The target is a stress responsive protein from Bacillota, or possibly one domain of it: MIRHVVCFRFKESEKSALGAAKELLLSMDGKVPSAKKIAVHLDELKSARSFDLMLEVWLEDFAALEEYQRDAYHAGTVKPFMHEKGETSVSMDFTE

The starting binder is an antibody Fv: VH: EVQLVESGGGVVQPGGSLRLSCVASGFTFRNEIINWVRQAPGKGLEWVAFVLGLVNLIYYAESVRGRFTISRDDSKNTVFLQMDSLRPEDTAIYYCAKLEFFYPKSFSSALLLHWGQGTLVTVSS VL: QSALTQPASVSGSPGQSITISCTGTSSDIGYGYLVSWYRQHPGEAPKAIIFDDKKRPSGISNRFSGSKFGNTASLTISGLQAEDEADYYCAAYAFKASQLFGGGTKVTVL

Predicted starting complex, target first:
């Protein structure tokens, strides 16, 4: 099982969209078949080095990660929203 | 059973307005994606707009941006297309269609599987 | 915005096979977006006949088959019949949730 983790920092003008972003990311559950499980959390500490939102996606293997990246709902609907609102993001991918 | 019924088409002069309705049954708009697609007489299909009810995510084709507005009434399971500043080139049959994501073994694709019958909009003087 | 490219028309005799091309770019079909095909008889709404490049919705004849290579998708109609005379559109789910349609192909059965 692969865990795909992405932390997003939103543009200051877009931080009001974090709630909508959480709902949109969670909506991939049941619409993106390669995603076995999805978790989304908003940061509560808000320190100088904090990101705003963390996405976790559980995938069967690295081939499933490629399918996830190409998925029509993820690539065509979810990713454009996150890209438009985001200032930066970082990620980790690991086997568990 | 998924069904979509468009209404509100008619004849209007350039610069006028119309409001189209798409009433859905067999599913809840909140978690689903509706597209408006139009077809001018003798022409091909043209995508007009997309709405995902969950977060009220709406995209418009450039040709209609600023003139067309999507809204919805969840209590009536209805999506509206408000069309303002209408032009002769907006003359078309307007279809409401539900976007489906099929779940093959490895990943999904998008398909406009369920279409309404269409409603005719004519913009002429 | 930019449409997928289809021939304006294709014709064939009953019993023949015909093929309709649908050419995009590296940012849509070539990027890996899956292609769907729609058939439209005069006066009717479009009907889905192929999704996921080559799969058929329930009730669609196996005379319809799809394929994809590089930036080009293809629809093949084998055993051409009079009822196949219609307009055919390819589509891909494009960036920012738009449907990217081809310009349509009129199929004529001679």
């Amino acid at each position: 099982m692969i865990r795909h983790v992405v932390c997003f920092r939103f543009k200051e003008s877009e931080k009001s969209a974090l709630g909508a972003a959480k709902e949109l990311l969670l909506s991939m559950d049941g619409k993106v078949p390669s995603a076995k499980k999805i978790a989304v959390h908003l940061d509560e500490l808000k320190s100088a080095r904090s990101f705003d939102l963390m996405l976790e996606v559980w995938l069967e293997d690295f081939a499933a990660l490629e399918e996830y990246q190409r998925d029509a709902y993820h690539a065509g609907t979810v990713k454009p929203f996150m890209h438009e609102k985001g200032e930066t993001s970082v990620s980790m991918d690991f086997t568990e | 059973e998924v069904q979509l019924v468009e209404s509100g088409g008619g004849v209007v002069q350039p610069g006028g307005s119309l409001r189209l309705s798409c009433v859905a049954s067999g599913f809840t708009f909140r978690n689903e994606i509706i597209n408006w697609v139009r077809q001018a007489p003798g022409k091909g299909l043209e995508w007009v707009a997309f709405v995902l009810g969950l977060v009220n995510l709406i995209y418009y084709a450039e040709s209609v941006r600023g003139r067309f507005t999507i809204s919805r009434d969840d209590s009536k399971n209805t999506v509206f297309l408000q069309m303002d500043s209408l032009r002769p080139e907006d003359t078309a049959i307007y279809y409401c269609a539900k976007l489906e994501f099929f779940y093959p073994k490895s990943f999904s694709s998008a398909l406009l599987l369920h279409w309404g019958q269409g409603t005719l909009v004519t913009v002429s003087s | 915005q930019s449409a997928l490219t289809q021939p304006a028309s294709v014709s064939g005799s009953p019993g023949q096979s015909i093929t309709i091309s649908c050419t995009g770019t590296s940012s849509d079909i070539g990027y890996g977006y899956l292609v769907s095909w729609y058939r439209q008889h005069p006066g009717e709404a479009p009907k889905a006949i192929i999704f996921d490049d080559k799969k058929r919705p329930s009730g669609i004849s196996n005379r319809f088959s799809g394929s994809k290579f590089g930036n080009t998708a293809s629809l093949t109609i084998s055993g051409l019949q009079a009822e196949d005379e219609a307009d055919y559109y390819c589509a891909a789910y494009a960036f920012k949730a738009s449907q990217l349609f081809g310009g349509g192909t009129k199929v004529t059965v001679l």

The site is mostly helical, running along Ala20 to Ser27 and Glu67 to Glu84, with loop residues at Lys31, Pro33, Ser34 and Asp71. CDR-H2 lies against Leu24, Thr77 and Phe81, CDR-H3 reaches Pro33 and the area around Asp71, and CDR-L3 covers Gly76 and Pro80.

Binder residues carry H: for the heavy chain or L: for the light, and target residues have no prefix. Numbering is sequential along each chain. Every structure and binding outcome here is computed, not measured. Each mutant is made from, and compared with, the best design so far, called the incumbent.

If the binder carried H:p.Val55Glu, would it bind more strongly? No, binding is predicted to weaken. H:Val55 in CDR-H2 rests against Ala20, Glu23 and Leu24, whereas the mutant cannot be placed reliably. Glutamate probably suits this patch poorly, since it brings charge to nonpolar side chains and may repel Glu23.

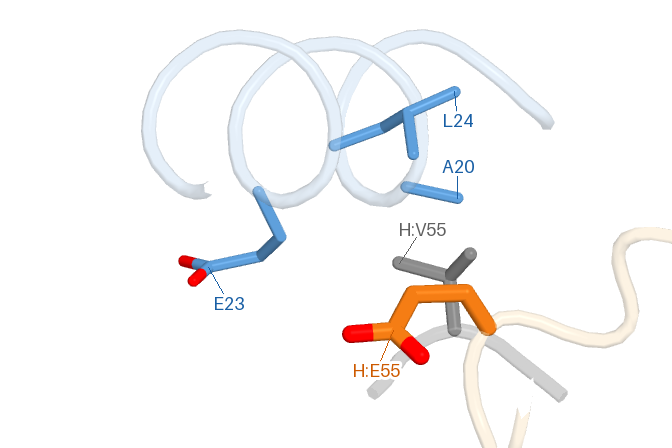
H:p.Val55Glu near Ala20, Glu23 and Leu24, with the old side chain gray, the new one orange and target residues blue. Throughout, dashed lines are the polar contacts of just the one model drawn; some don't hold up in repeat predictions, and the text doesn't count them.

Is binding lost with H:p.Val55Asp + L:p.Tyr31Trp? Yes, predicted binding declines, and the mutant's placement is uncertain. Aspartate again puts an acid beside Glu23, which fits the glutamate result. L:Tyr31 in CDR-L1 has no consistent target contact, but its replacement could also contribute.

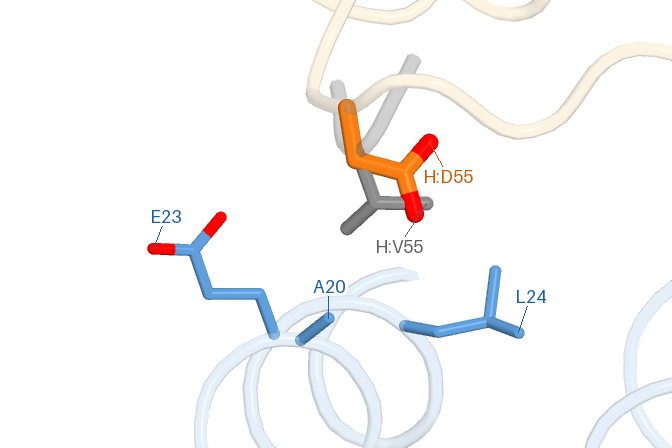
Overlay of H:p.Val55Asp near Ala20, Glu23 and Leu24.

Would H:p.Leu52Trp be preferred over the incumbent for engaging the target? No, the incumbent is predicted to bind better. H:Leu52 in CDR-H2 leans on Tyr73, and no dependable complex emerges with tryptophan. The rigid indole may not fit where the smaller, flexible leucine does.

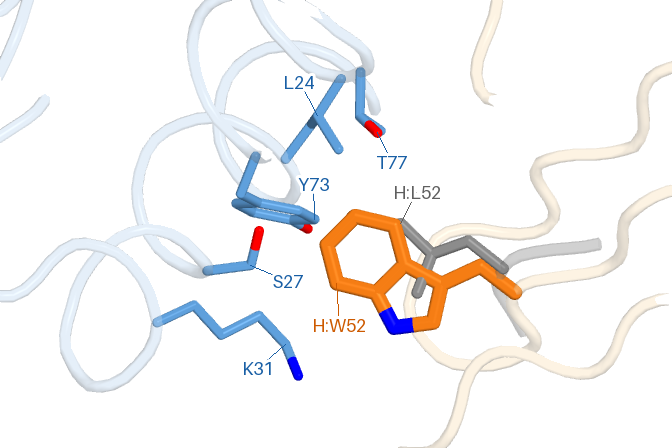
Overlay of H:p.Leu52Trp among Leu24, Ser27, Lys31, Tyr73 and Thr77.

Does H:p.Ser108Tyr gain or lose affinity? It loses predicted affinity. H:Ser108 in CDR-H3 touches Pro33 and hydrogen bonds to Asp71 through both backbone and side chain. The mutant's position is unresolved, but tyrosine holds its hydroxyl much farther out and probably cannot reproduce this close fit.

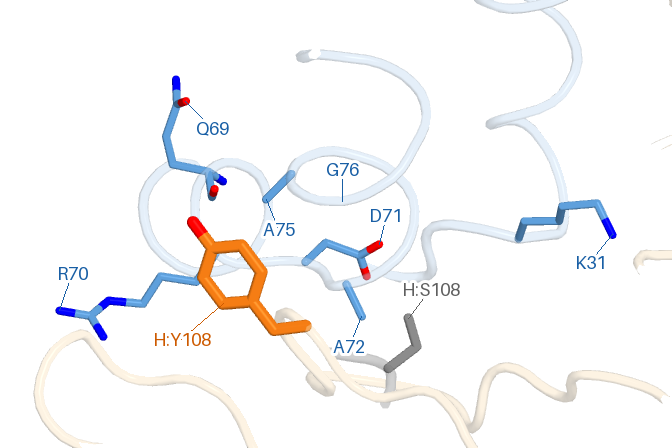
Overlay of H:p.Ser108Tyr near Arg70, Asp71, Ala72 and Ala75.

Does binding rise after L:p.Tyr33Arg? No, it is predicted to fall. L:Tyr33 in CDR-L1 only grazes Ala75, and the arginine mutant has no trustworthy placement. So light a contact does not explain the loss, though added positive charge may be unwelcome at a site containing Arg70 and Lys79.

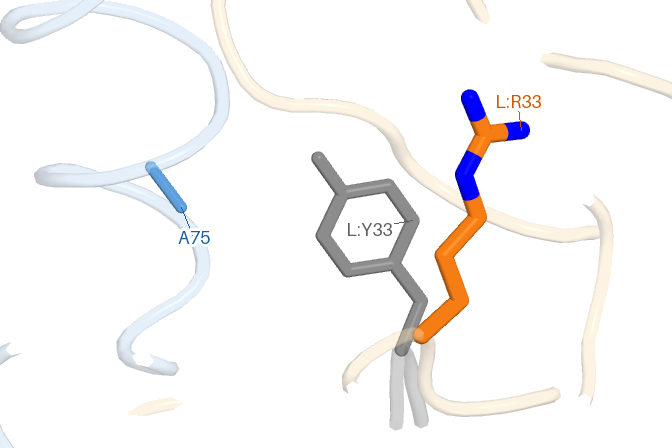
Overlay of L:p.Tyr33Arg near Ala75.

Is the effect of H:p.Leu54Val + H:p.Ser108Arg on affinity positive, negative or null? Negative, by prediction, with no reliable arrangement of the complex. H:Leu54 in CDR-H2 brushes Glu23 and Ser27, while H:Ser108 bonds to Asp71. Arginine could in principle pair with that acid but, like tyrosine, may be too large. The valine's share cannot be separated out.

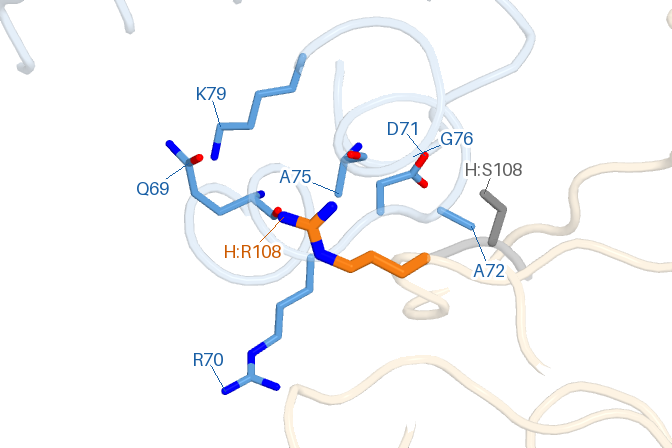
Overlay of H:p.Ser108Arg near Arg70, Asp71, Ala72 and Lys79.

If the binder carried L:p.Ser98Pro, would its binding strengthen? Yes, it is predicted to, and this mutant becomes the incumbent. L:Ser98 in CDR-L3 makes no lasting contact, and proline merely skims Gly76.

The larger changes lie elsewhere. H:Leu57 gains Thr77, H:Tyr59 meets Pro80, and H:Ser108 bonds to the Tyr73 backbone. Meanwhile H:Asn31 loses its backbone bond to Lys31, and H:Ile33 and H:Leu52 ease off Tyr73. Proline restricts the backbone, so it may shape the loop in a way that reseats the Fv.

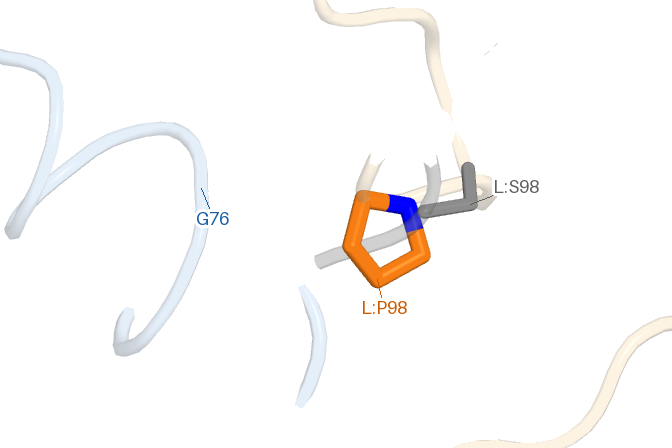
Overlay of L:p.Ser98Pro near Gly76.

Is binding lost with H:p.Leu52His? Yes, predicted binding declines sharply. H:Leu52 now makes only glancing contact with Leu24, Tyr73 and Thr77, yet histidine leaves the complex poorly defined. Together with the tryptophan result, this suggests that the spot suits an aliphatic side chain better than a flat ring bearing polar nitrogen.

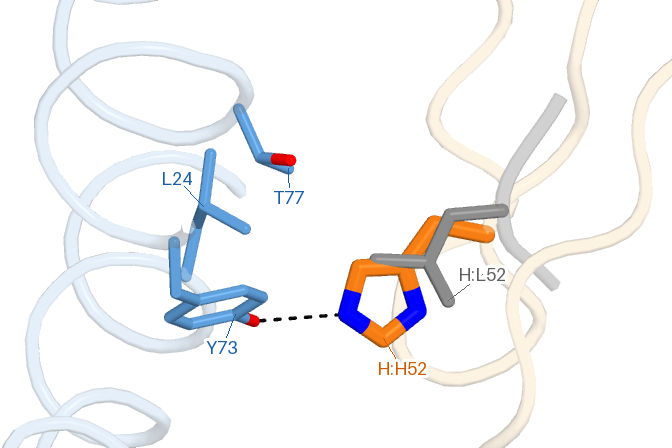
H:p.Leu52His near Leu24, Tyr73 and Thr77.

Would L:p.Ala94Ser be preferred over the incumbent? Yes, it is predicted to bind better and is carried forward. Neither residue at this CDR-L3 position touches the target consistently, so contacts do not account for the gain. The added hydroxyl might help support the loop.

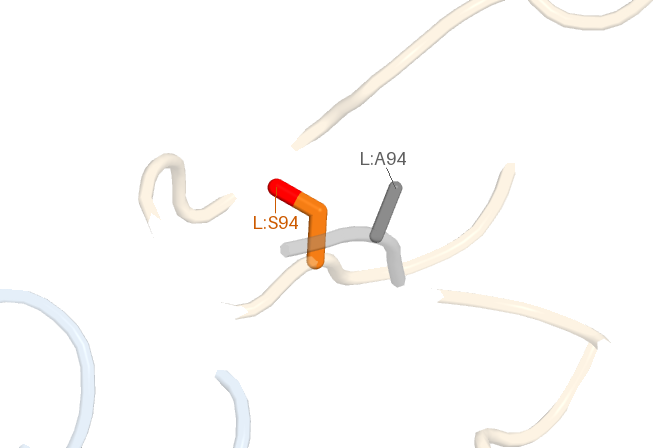
L:p.Ala94Ser, with no target residue close enough to draw.

Does H:p.Leu54Phe gain or lose affinity? It loses a great deal of predicted affinity. H:Leu54 now lies against Glu23, and phenylalanine keeps that contact while adding Ser27. Touching more of the target evidently need not help. A rigid ring may sit less comfortably than leucine against these polar helix residues.

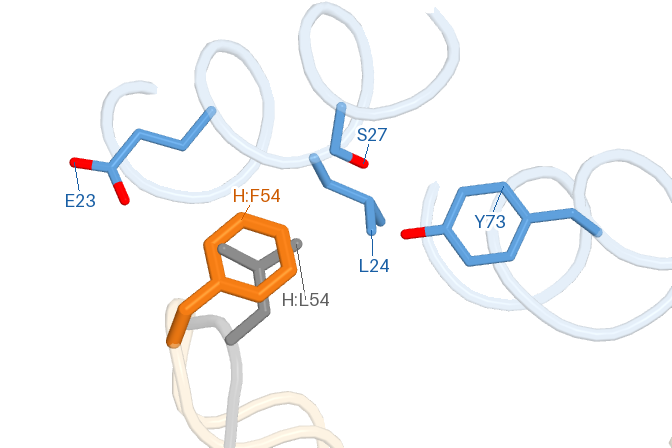
H:p.Leu54Phe near Glu23, Leu24, Ser27 and Tyr73.

Does binding rise after H:p.Phe101Met + L:p.Leu34Phe? No, it falls steeply in the prediction. H:Phe101 in CDR-H3 covers Ala72 and Tyr73, but methionine retains only Tyr73. In CDR-L1, L:Phe34 presses on Arg70, which leucine scarcely reaches. H:Leu54 also loses Glu23, and H:Val55 loses Ala20. Either the missing heavy-chain ring or the added light-chain bulk could be shifting the Fv.

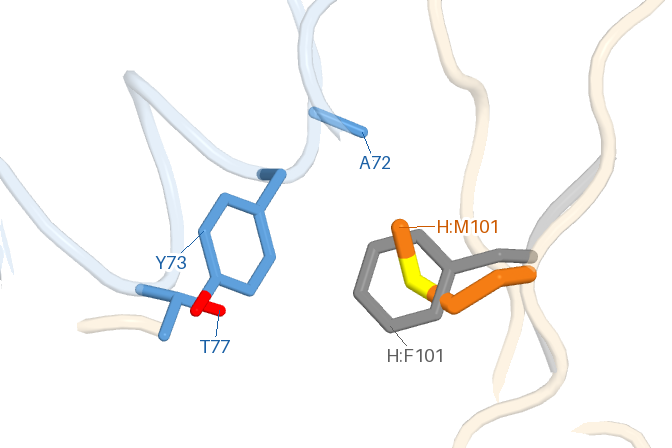
H:p.Phe101Met near Ala72, Tyr73 and Thr77.

Is the effect of H:p.Phe107Tyr on affinity positive, negative or null? The predicted effect is positive, making this the new incumbent. H:Phe107 in CDR-H3 contacts Glu67, Arg70 and Asp71, and tyrosine keeps the two acids. H:Ser106 loses a hydrogen bond to Glu67, and L:Lys96 leaves His83. These losses do not explain an improvement, but a hydroxyl-bearing ring plausibly suits such charged surroundings.

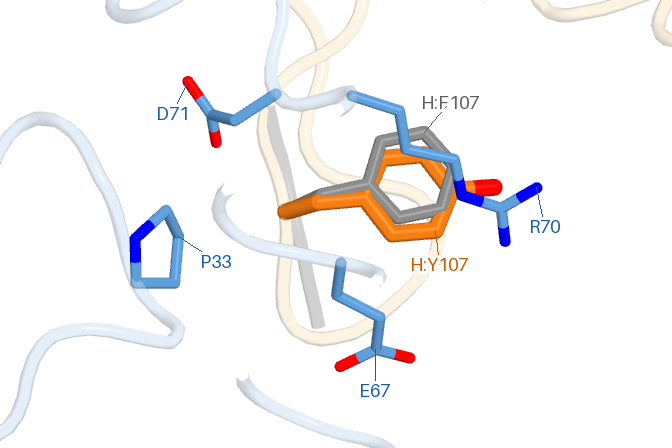
H:p.Phe107Tyr near Pro33, Glu67, Arg70 and Asp71.

If the binder carried H:p.Tyr59Trp + H:p.Tyr107Arg, would it bind more strongly? No, binding is expected to weaken greatly. H:Tyr59 in CDR-H2 hydrogen bonds to the backbone at Thr77 and Phe81 and nestles against Pro80 and Phe81. Tryptophan lacks those bonds and touches Pro80 and Glu84.

H:Arg107 forms a salt bridge with Glu67 and contacts Arg70 and Asp71, while L:Tyr33 loses a hydrogen bond to Lys79. The missing bonds may outweigh the new ion pair, although neither mutation is tested alone.

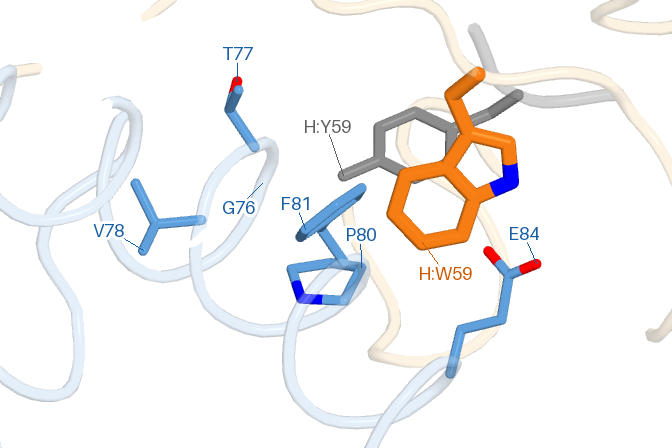
H:p.Tyr59Trp near Thr77, Pro80, Phe81 and Glu84.

Is binding lost with H:p.Leu54Pro? Yes, the predicted decline is large. Proline gives up leucine's contact with Glu23, neighboring H:Val55 loses Ala20 and Glu23, and H:Ile33 loses Thr77. New contacts of H:Tyr59 with Glu84 and L:Lys96 with His83 apparently fail to compensate. Proline may distort CDR-H2. Since phenylalanine also fares badly, leucine's particular shape and flexibility seem to matter.

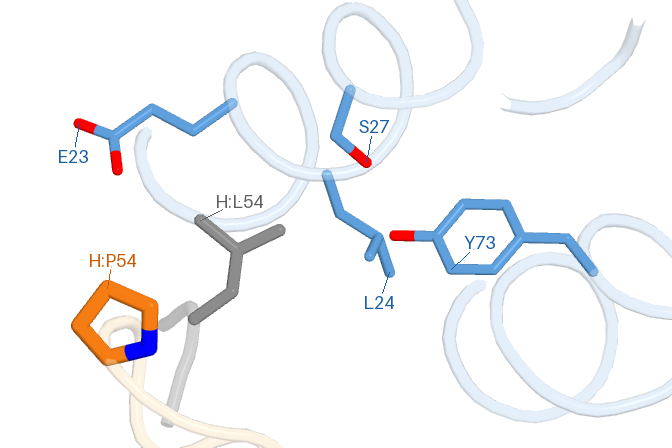
H:p.Leu54Pro near Glu23, Leu24, Ser27 and Tyr73.

Would L:p.Leu34Asp + L:p.Lys96Arg be preferred over the incumbent? Yes, the pair is predicted to bind better, and both mutations are kept. L:Leu34 just reaches Arg70, and aspartate lightly touches both Arg70 and Ala72. In CDR-L3, L:Arg96 lies against His83, where lysine has no stable contact.

H:Tyr107 gains Arg70 and L:Phe95 gains Lys79, though H:Ile33 loses Thr77 and the framework's L:Lys68 comes near the like-charged Arg70. The acid may complement Arg70 even without a salt bridge, and the flat guanidinium may suit His83. Neither can be credited alone.

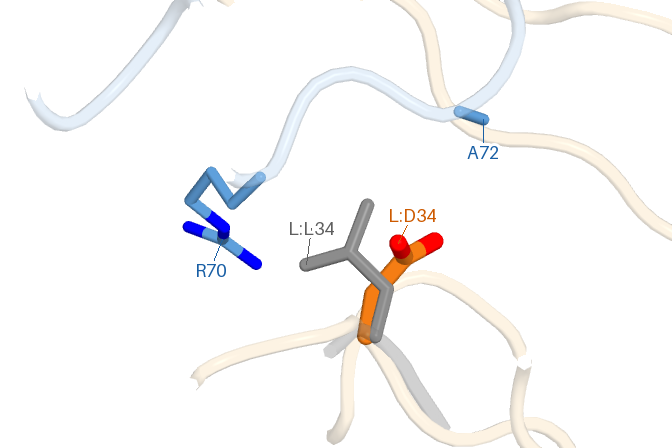
L:p.Leu34Asp near Arg70 and Ala72.

Does H:p.Tyr103Trp gain or lose affinity? It suffers a large predicted loss. H:Tyr103 in CDR-H3 rests on Pro33, and tryptophan keeps this contact while adding a hydrogen bond to the Lys31 backbone. However, H:Tyr59 loses its packing against Thr77, and L:Tyr33 its bond to Lys79. Accommodating a different shape on this target loop may disturb the fit elsewhere.

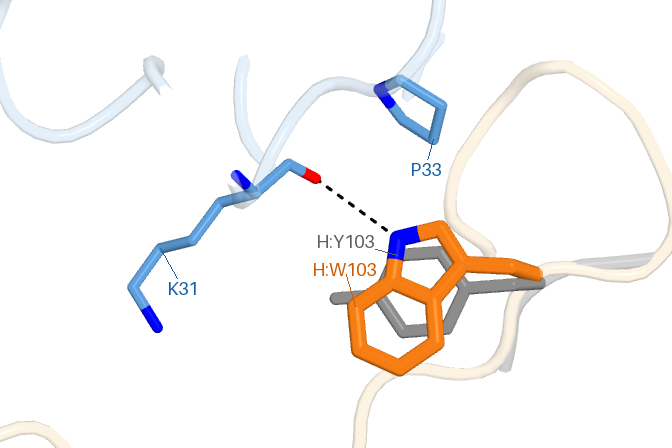
H:p.Tyr103Trp near Lys31 and Pro33.

Does binding rise after H:p.Tyr103Lys + L:p.Phe95Asp? No, it is computed to fall markedly. H:Lys103 keeps tyrosine's contact with Pro33, adds Lys31 and bonds to the Gly30 backbone. In CDR-L3, L:Phe95 lies across Lys79 and His83, whereas aspartate offers only a salt bridge to Lys79. H:Leu57 loses Thr77.

Exposed polar bonds must compete with water and may not repay the loss of aromatic packing. As with H:Trp103, a new bond to the loop accompanies lost contact at Thr77, but here either mutation could be responsible.

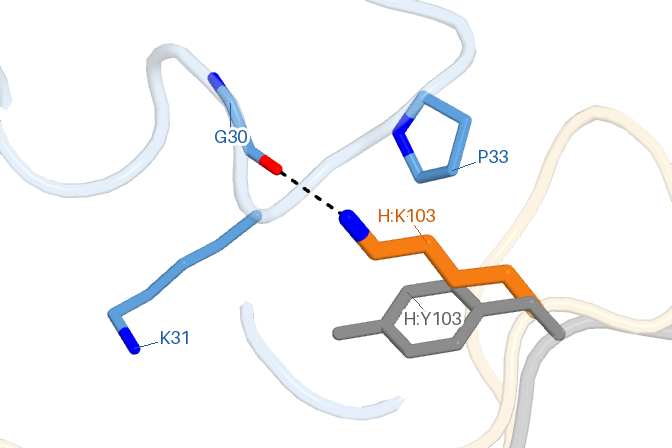
H:p.Tyr103Lys near Gly30, Lys31 and Pro33.

The best design overall combines H:p.Phe107Tyr + L:p.Leu34Asp + L:p.Ala94Ser + L:p.Lys96Arg + L:p.Ser98Pro. It is predicted to bind far better than the starting Fv, with a confidently modelled interface.

Its sequence is: VH: EVQLVESGGGVVQPGGSLRLSCVASGFTFRNEIINWVRQAPGKGLEWVAFVLGLVNLIYYAESVRGRFTISRDDSKNTVFLQMDSLRPEDTAIYYCAKLEFFYPKSYSSALLLHWGQGTLVTVSS VL: QSALTQPASVSGSPGQSITISCTGTSSDIGYGYDVSWYRQHPGEAPKAIIFDDKKRPSGISNRFSGSKFGNTASLTISGLQAEDEADYYCAAYSFRAPQLFGGGTKVTVL

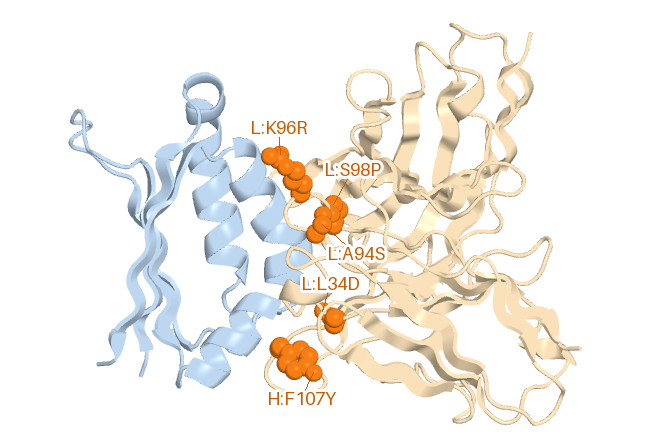
The whole final complex, with the target pale blue, the binder pale orange and side chains that differ from the start as orange spheres.

Against this target, the predictions favor a largely nonpolar CDR-H2. H:Leu54 and H:Val55 cover Ala20 and Glu23, H:Leu57 fits against Leu24, Thr77 and Phe81, and H:Leu52 is preferred to either ring tried. Beside them, H:Phe50 meets Thr77, and H:Tyr59 combines ring packing with hydrogen bonds to the helix backbone.

In CDR-H3, they favor a small hydrogen-bonding residue, H:Ser108, against Asp71, Ala72 and Tyr73. Aromatics surround it: H:Phe101 on Ala72 and Tyr73, H:Tyr103 on Pro33, and H:Tyr107 among Glu67, Arg70 and Asp71.

On the light chain, the favored design has L:Tyr33 bonding to Lys79, L:Tyr93 over Ala72 and Gly76, and L:Phe95 and L:Arg96 at His83. L:Ser94 and L:Pro98 seem to help indirectly. Complementary charges complete the interface, with L:Asp34 near Arg70, L:Asp52 and L:Asp53 forming salt bridges to it, and H:Arg65 pairing with Glu84.

The predictions argue against acids at H:55, bulk at H:108, phenylalanine or proline at H:54, tryptophan at H:103 and arginine at L:33. They also discourage accepting a new hydrogen bond or salt bridge at the expense of established contacts, especially those along the helix that carries Thr77.